Scientist: The target is the Death on curing protein from Bacilli.

Its sequence is: MNYLTIEEIIAMNYALIKRYSPREMIGVKDKSALEMTIAQPKQNVFDKELYPTVYDKAYILYFNLIKKHCFHNANKRTAVLALLVFLKRNGIELIVDKEELEEMTVAIAIDVVSKDEISAWIQSYAKKVT

The starting minibinder is: MSSDLRSLSLEEFEEALEEYAETMGEPQRILMRYYVPFGPGDEEAKEFLETLSDEELDELFDEVSERLDEFFQPMFDRFFGRRG

A model of the two together, with the target as the first chain:
Amino acid sequence: MNYLTIEEIIAMNYALIKRYSPREMIGVKDKSALEMTIAQPKQNVFDKELYPTVYDKAYILYFNLIKKHCFHNANKRTAVLALLVFLKRNGIELIVDKEELEEMTVAIAIDVVSKDEISAWIQSYAKKVT
Amino acid sequence: MSSDLRSLSLEEFEEALEEYAETMGEPQRILMRYYVPFGPGDEEAKEFLETLSDEELDELFDEVSERLDEFFQPMFDRFFGRRG
Repeated sequence: MNYLTIEEIIAMNYALIKRYSPREMIGVKDKSALEMTIAQPKQNVFDKELYPTVYDKAYILYFNLIKKHCFHNANKRTAVLALLVFLKRNGIELIVDKEELEEMTVAIAIDVVSKDEISAWIQSYAKKVT
Repeated sequence: MSSDLRSLSLEEFEEALEEYAETMGEPQRILMRYYVPFGPGDEEAKEFLETLSDEELDELFDEVSERLDEFFQPMFDRFFGRRG
């Protein structure tokens, strides 16, 4: 399992703000939230992974980047890029149009989708590429 | 950026970015404190930047962005350039 690093996610936030909203503040608003967000895909409970599949890991990374407000700006865009890069680094391409991906991101932000719905949605659009 | 190829802790990354900012001029360092803060924003930096014209701020942002591109390039290489 190939995880994203803190510096990689911060670099994603920088690149997205530079591209789409260059005058907005870049950087980490909540250090504890970011540290927890990076660690949580690896979390064990009772000697079992809480997020056992690549899709569960992708889910919790994506969800927390949307919900925890780790960055000053571009949290939603950063979450999307992190999701795509995490999956691709693990041999998975997410085949979904940009508008549908944005709709799921908003749905997560306003709490209208469950964990199981998000994880299943990721898996349904996933294509193994190795 | 550091030549360290291992992942950094958040604190180590923050220190590396602060050290990199020390290689910049005074206005660039002020922009860095406002636009790339770890934790709460820097109100004194914000007040200084508000004294600049839009053209001055655009030029300053372009200068800092060029330096930040250099800082982040190894990270971009890791997730854009080295994936087969």

All structures and binding effects here come from computation, and it would take experiments to confirm them.

The first step is F79V, in the binder's fourth helix. What happens?

Colleague: The variant is predicted to bind much more tightly, and it becomes the current lead. Binder F79 rests against target E8, A11, M12 and V85, and valine keeps all of these except A11. Nearby, the backbone of binder R78 gains a hydrogen bond to target R89, and binder F80 meets target A15. A smaller hydrophobic side chain may let this end of the helix settle more comfortably against the target.

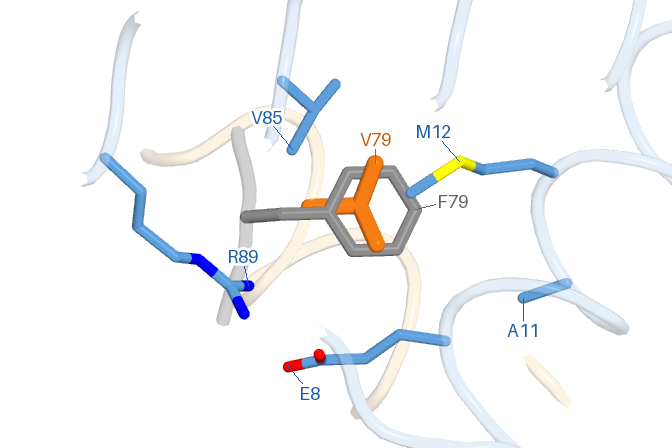
F79V beside target E8, A11, M12, V85 and R89, with the old side chain in gray, the new one in orange and target residues in blue. These views use one predicted model apiece and draw its polar contacts as dashes; a bond that most other predictions lack is treated as absent in the text.

Scientist: With V79 in place, what about R78Y next door?

Colleague: That is expected to hurt badly, so arginine stays. Binder R78 forms salt bridges with target E7 and E8. Tyrosine still lies against E8, but the salt bridges disappear, along with the backbone hydrogen bond to target R89. A neutral ring seems a poor substitute for a positive charge beside these acidic residues.

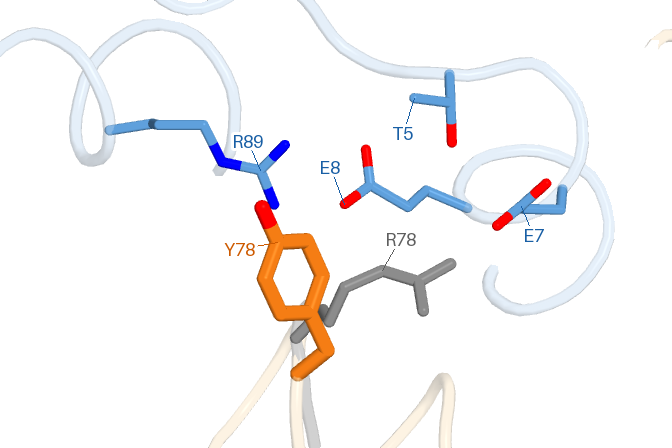
R78Y with target T5, E7, E8 and R89.

Scientist: How does D69E fare, earlier in the same helix?

Colleague: It is predicted to bind more weakly and is set aside. Either acid forms a salt bridge with target K18, but only aspartate also hydrogen-bonds to target Y14. The bond from the backbone of binder S65 to Y14 goes too. Glutamate's extra methylene probably preserves the charge pairing while spoiling the finer geometry around that tyrosine.

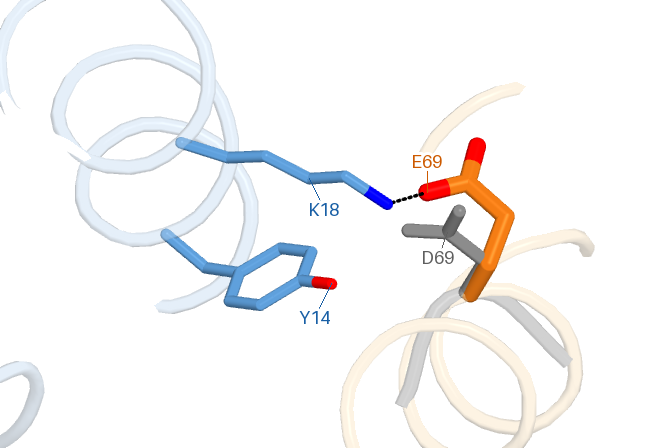
D69E with target Y14 and K18.

Scientist: And Y35I, in the binder's second helix?

Colleague: This change is predicted to impair binding, so the current lead keeps Y35. The tyrosine sits against target E24 and hydrogen-bonds to the backbone of target P22. Isoleucine retains only the main-chain bond with target I26, which needs no particular side chain. Being shorter and lacking a hydroxyl, it apparently cannot engage the rest of this target loop.

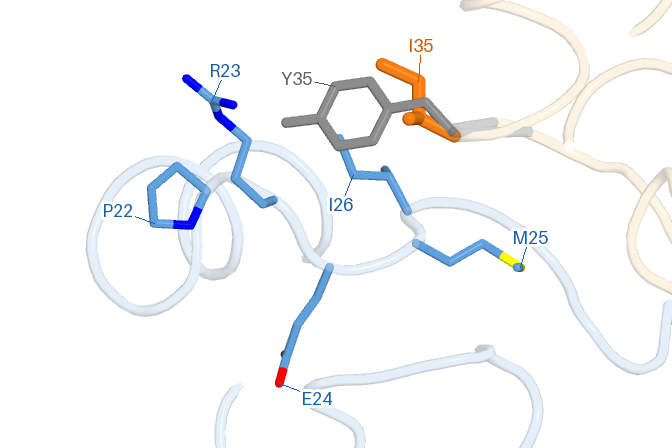
Y35I alongside target P22, R23, E24, M25 and I26.

Scientist: What does P37W do in the loop that follows?

Colleague: It is predicted to diminish binding and is not kept. Binder P37 nestles against target M25 and H72, and its backbone hydrogen-bonds to target V28 and H72. Tryptophan only grazes target I26, G27 and V28, and binder G39 loses its own backbone bonds to V28 and H72. Binder E14 gains some contact with target K31, but the bulky ring appears to cost more by displacing the loop.

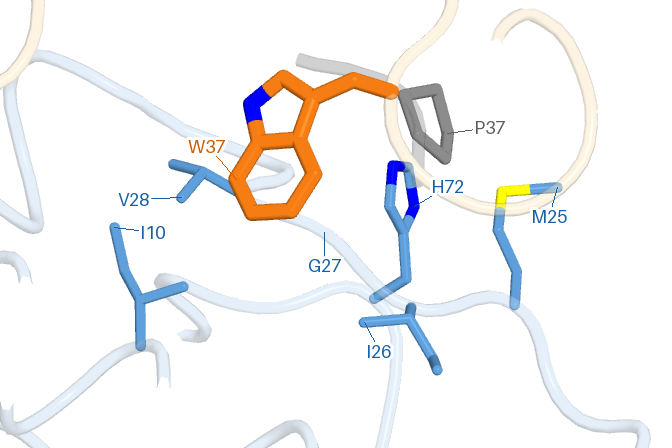
P37W with target I10, M25, I26, G27, V28 and H72.

Scientist: Suppose we take the charge off a residue in the binder's first helix, with E14Q?

Colleague: Predicted binding is about the same, and the current lead stands. The salt bridge from binder E14 to target K31 becomes a hydrogen bond from glutamine. A neutral polar partner of similar length seems to serve that lysine about as well.

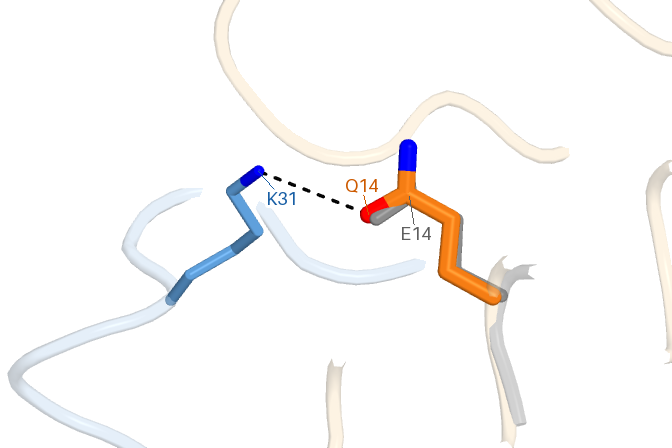
E14Q beside target K31.

Scientist: Back at binder position 78, what comes of R78E?

Colleague: It is expected to hurt, so R78 remains. The salt bridges to target E7 and E8 are lost, and a negative charge now sits close to E8. Unlike tyrosine, glutamate preserves the backbone hydrogen bond to target R89, which might explain why its penalty is milder despite the repulsion. Both results suggest that this acidic patch prefers a positive partner.

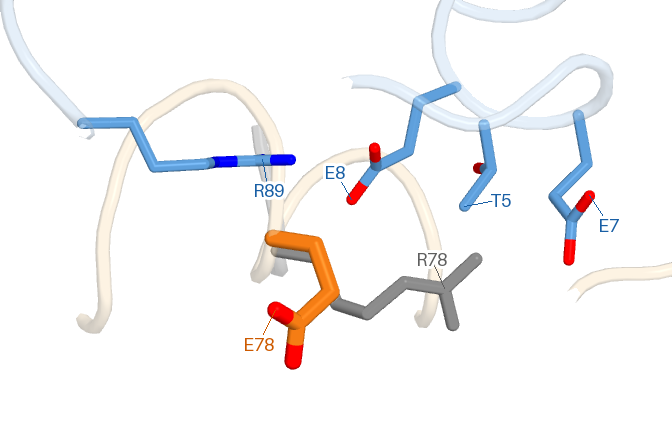
R78E with target T5, E7, E8 and R89.

Scientist: The next step is S65Y, in the fourth helix. How does it compare?

Colleague: It is predicted to improve binding, and Y65 joins V79 in the current lead. Serine offers only a backbone hydrogen bond to target Y14. Tyrosine keeps that, lays its ring among target Y14, K18, P22 and I26, and hydrogen-bonds to the backbone of P22. Binder Y35 also picks up contact with target M25, and the backbone of binder D69 bonds to Y14. The ring plausibly fills space that serine leaves empty, with its hydroxyl anchoring the far end.

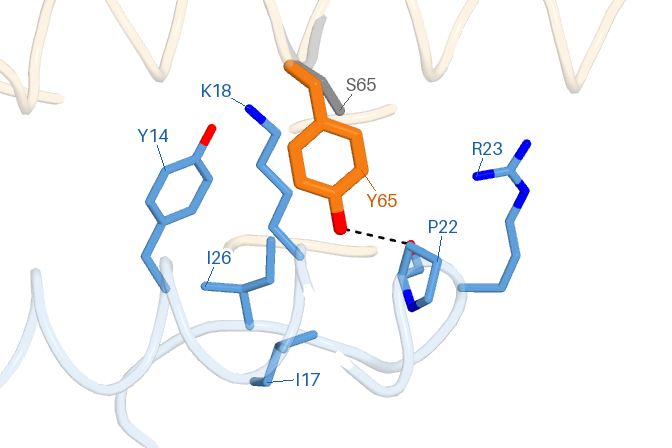
S65Y among target Y14, I17, K18, P22, R23 and I26.

Scientist: What about M75N, further along that helix?

Colleague: No real difference in binding is expected, and methionine is retained. Binder M75 touches target E7 and A11, while asparagine reaches only E7. The methionine's contact with A11 therefore seems to contribute little.

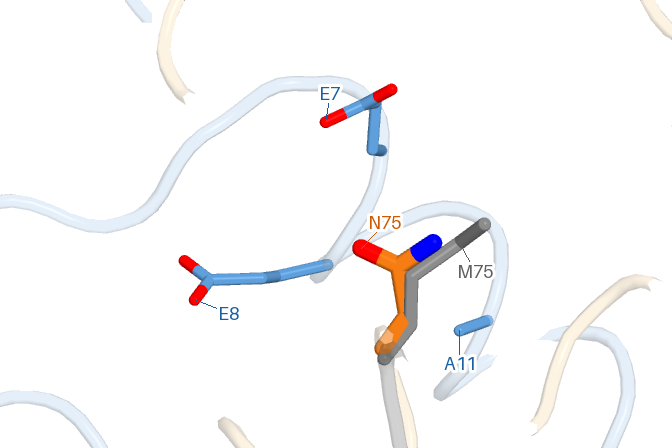
M75N with target E7, E8 and A11.

Scientist: And P37N, back in the binder's loop?

Colleague: That is predicted to impair binding severely, so proline stays. In the current lead, P37 lies against target M25 and H72. The asparagine variant cannot be placed reliably on the target, so there are no new contacts to interpret. Since tryptophan also does poorly, proline's compact ring and restricted backbone may be what hold this loop in shape.

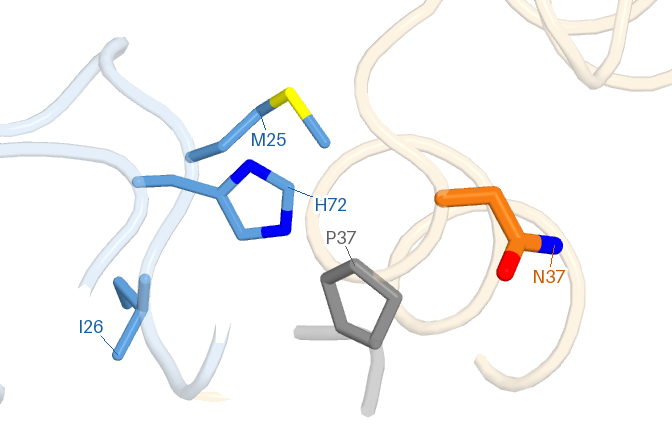
P37N, with the variant superimposed on the earlier design's pose, near target M25, I26 and H72.

Scientist: How does a different aromatic at binder position 65 do, with Y65W?

Colleague: The variant is predicted to bind far more weakly and is dropped. Tryptophan contacts the same target residues, Y14, K18, P22 and I26, and keeps the backbone bond to Y14. It loses the hydrogen bond to the backbone of P22, and binder D69 no longer presses against K18. The missing hydroxyl and an awkward fit of the larger ring could both matter, though these modest contact changes do not fully explain so large an effect.

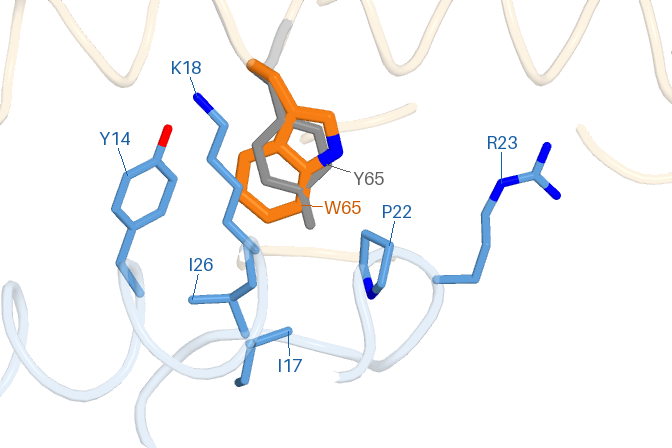
Y65W among target Y14, I17, K18, P22, R23 and I26.

Scientist: What if binder position 75 gets a ring, with M75Y?

Colleague: Binding is predicted to be essentially unchanged, so the current lead keeps M75. Tyrosine touches target E7 and A11 just as methionine does. With a small amide and a large aromatic both tolerated, this position looks undemanding.

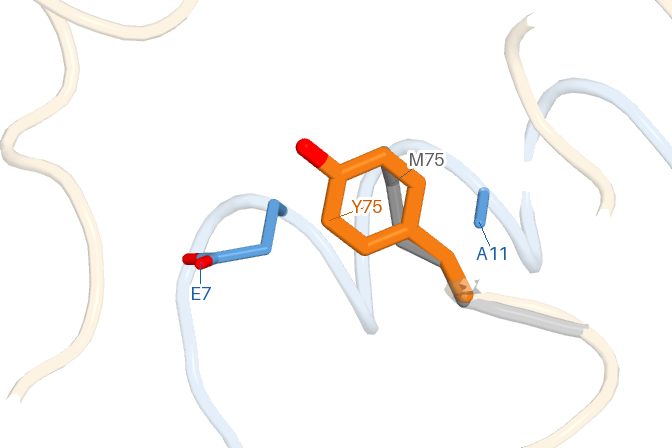
M75Y beside target E7 and A11.

Scientist: And F61V, toward the beginning of the fourth helix?

Colleague: It is expected to hurt a great deal and is not carried forward. Binder F61 leans on target R23, whereas valine only brushes P22 and R23. Binder Y35 also loses its contact with target M25. The phenyl ring probably supplies the reach needed to meet this target loop, and it may help support the neighboring packing.

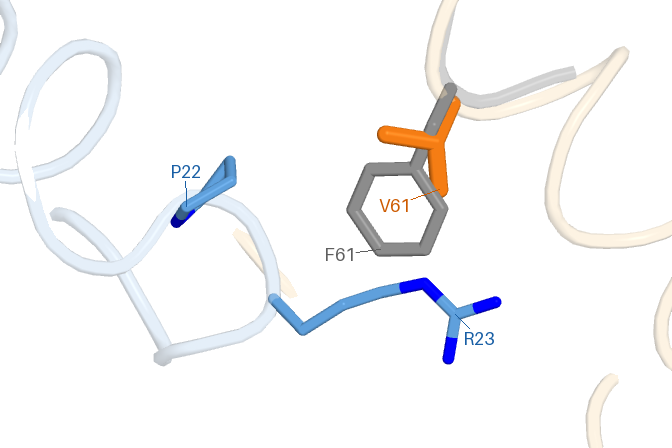
F61V with target P22 and R23.

Scientist: What is the outcome of F76L, in the same helix?

Colleague: Leucine is predicted to boost binding, so the current lead now carries Y65, L76 and V79. Binder F76 contacts target A11, Y14 and A15. Leucine keeps the alanines and gives up Y14, while elsewhere binder S7 comes against target T5. A less bulky side chain may sit more easily on this face of the target helix, but the contacts alone do not make the gain obvious.

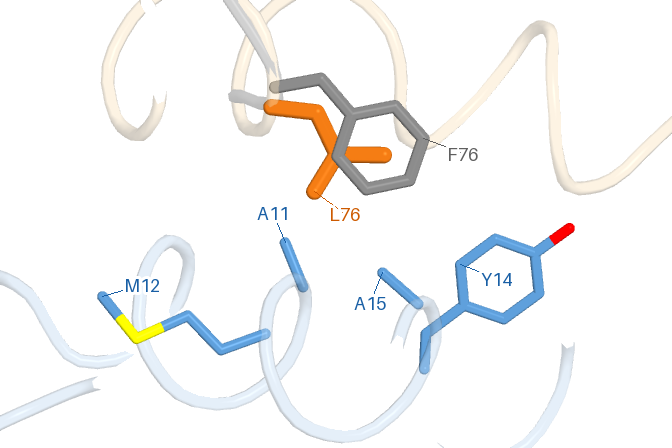
F76L with target A11, M12, Y14 and A15.

Scientist: How does leucine do at binder position 65, as Y65L?

Colleague: There it is predicted to diminish binding, and tyrosine stays. Only the backbone hydrogen bond to target Y14 survives. The packing against target Y14, K18, P22 and I26 is gone, as is the bond to the backbone of P22. Binder Y35 now bonds to that backbone and touches I26, but this apparently does not make up for the loss.

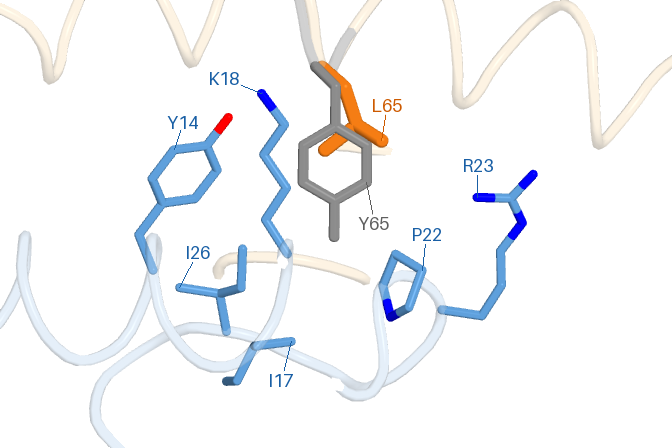
Y65L among target Y14, I17, K18, P22, R23 and I26.

Scientist: And a longer, more flexible side chain, with Y65M?

Colleague: This variant is also predicted to bind more weakly than the current lead, and it is not adopted. Methionine keeps the backbone bond to target Y14 and reaches Y14 and I26, but it misses K18 and P22. Binder E14 and F61 gain contacts with target K31 and P22 respectively, while binder Y35 loses target M25. Of the residues tried here, only tyrosine combines broad packing with a hydrogen bond to the backbone of P22, which may be why it is favored.

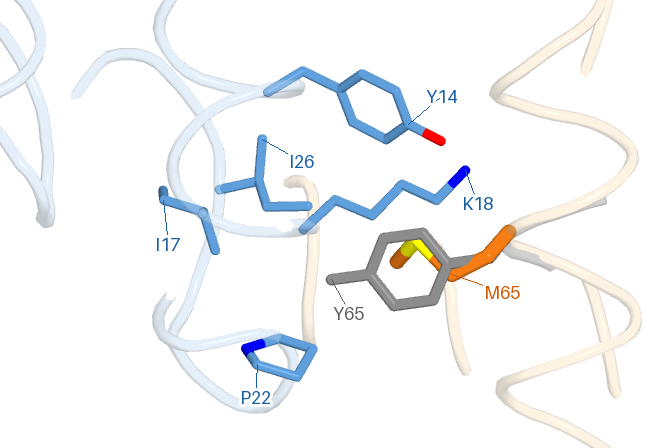
Y65M with target Y14, I17, K18, P22 and I26.

Scientist: What does F38E do, in the loop after the binder's second helix?

Colleague: It is predicted to impair binding sharply, so F38 is kept. The phenylalanine lies against target V28 and K31. No dependable arrangement of the complex emerges with glutamate, so its contacts are unknown. An acid could in principle pair with K31, but the result suggests that this site needs a nonpolar surface against the valine and the lysine's hydrocarbon stem.

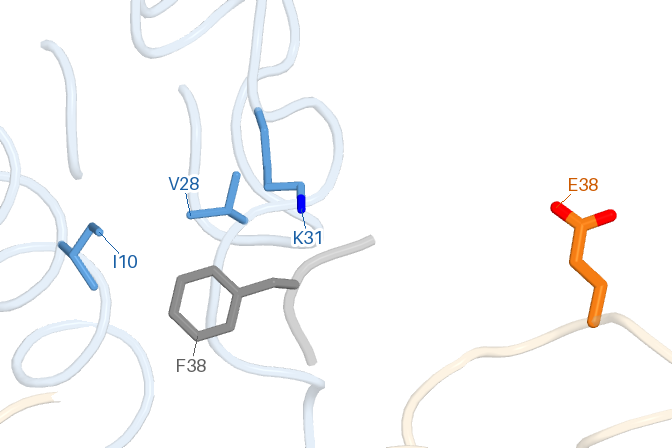
F38E, with the variant superimposed on the earlier design's pose, near target I10, V28 and K31.

Scientist: What about the charge reversal R83D, in the binder's tail?

Colleague: It is expected to neither help nor hurt, and the current lead is unchanged. Neither arginine nor aspartate makes a lasting contact with the target, which probably explains why the charge matters so little here.

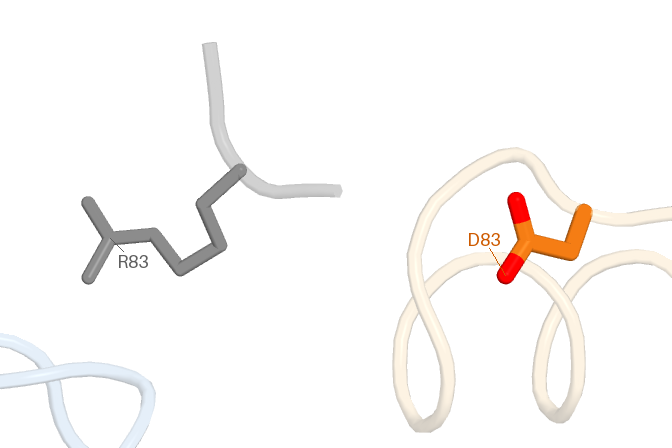
R83D, with the old binder superimposed on the new pose and no target residue close enough to be drawn.

Scientist: And L76Q, putting a polar side chain in the fourth helix?

Colleague: Predicted binding stays about level, so L76 remains. Leucine rests on target A11 and A15, while glutamine only skims A11, Y14 and A15. Binder F80 gains contact with A15, and binder M75 loses A11. Because glutamine does about as well, leucine's advantage over phenylalanine may owe more to removing the ring than to any particular hydrophobic contact.

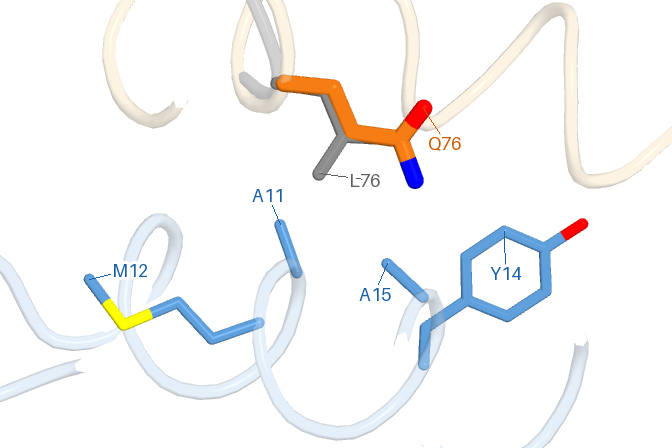
L76Q with target A11, M12, Y14 and A15.

Scientist: Which design comes out best overall?

Colleague: The one carrying S65Y, F76L and F79V. It is predicted to bind much more tightly than the starting design, and its interface is modelled with confidence.

Its sequence is: MSSDLRSLSLEEFEEALEEYAETMGEPQRILMRYYVPFGPGDEEAKEFLETLSDEELDELFDEVYERLDEFFQPMLDRVFGRRG

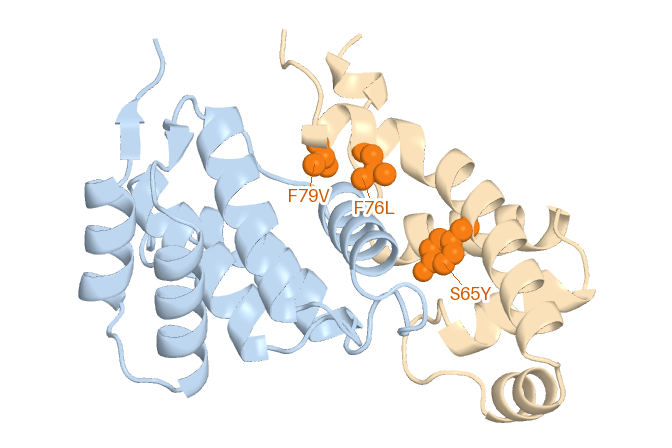
The whole final complex, with the target in pale blue, the binder in pale orange and the side chains that differ from the start as orange spheres.

Scientist: So what does this target want from a binder?

Colleague: Along the binder's fourth helix, the predictions favor side chains sized to their sites. Position 61 is best served by phenylalanine reaching target R23, and position 65 by tyrosine, which fits among target Y14, K18, P22 and I26 and bonds to the backbone of P22. Farther along, smaller residues are preferred to phenylalanine: leucine or glutamine at 76, facing target A11 and A15, and valine at 79, against target M12 and V85. The favored charged residues are aspartate at 69, for target Y14 and K18, and arginine at 78, for target E7 and E8.

The predictions also favor keeping binder Y35, P37 and F38, whose rings lie against the target in a stretch that pairs with the backbone of target I26 and V28. Binder positions 14, 75 and 83 tolerate the changes tried.

The changes to avoid in the binder are those expected to weaken binding: replacing the proline at 37, putting an acid at 38, trading the rings at 35 or 61 for short branched side chains, lengthening the acid at 69, removing the positive charge at 78, or assuming that another hydrophobic residue can stand in for tyrosine at 65.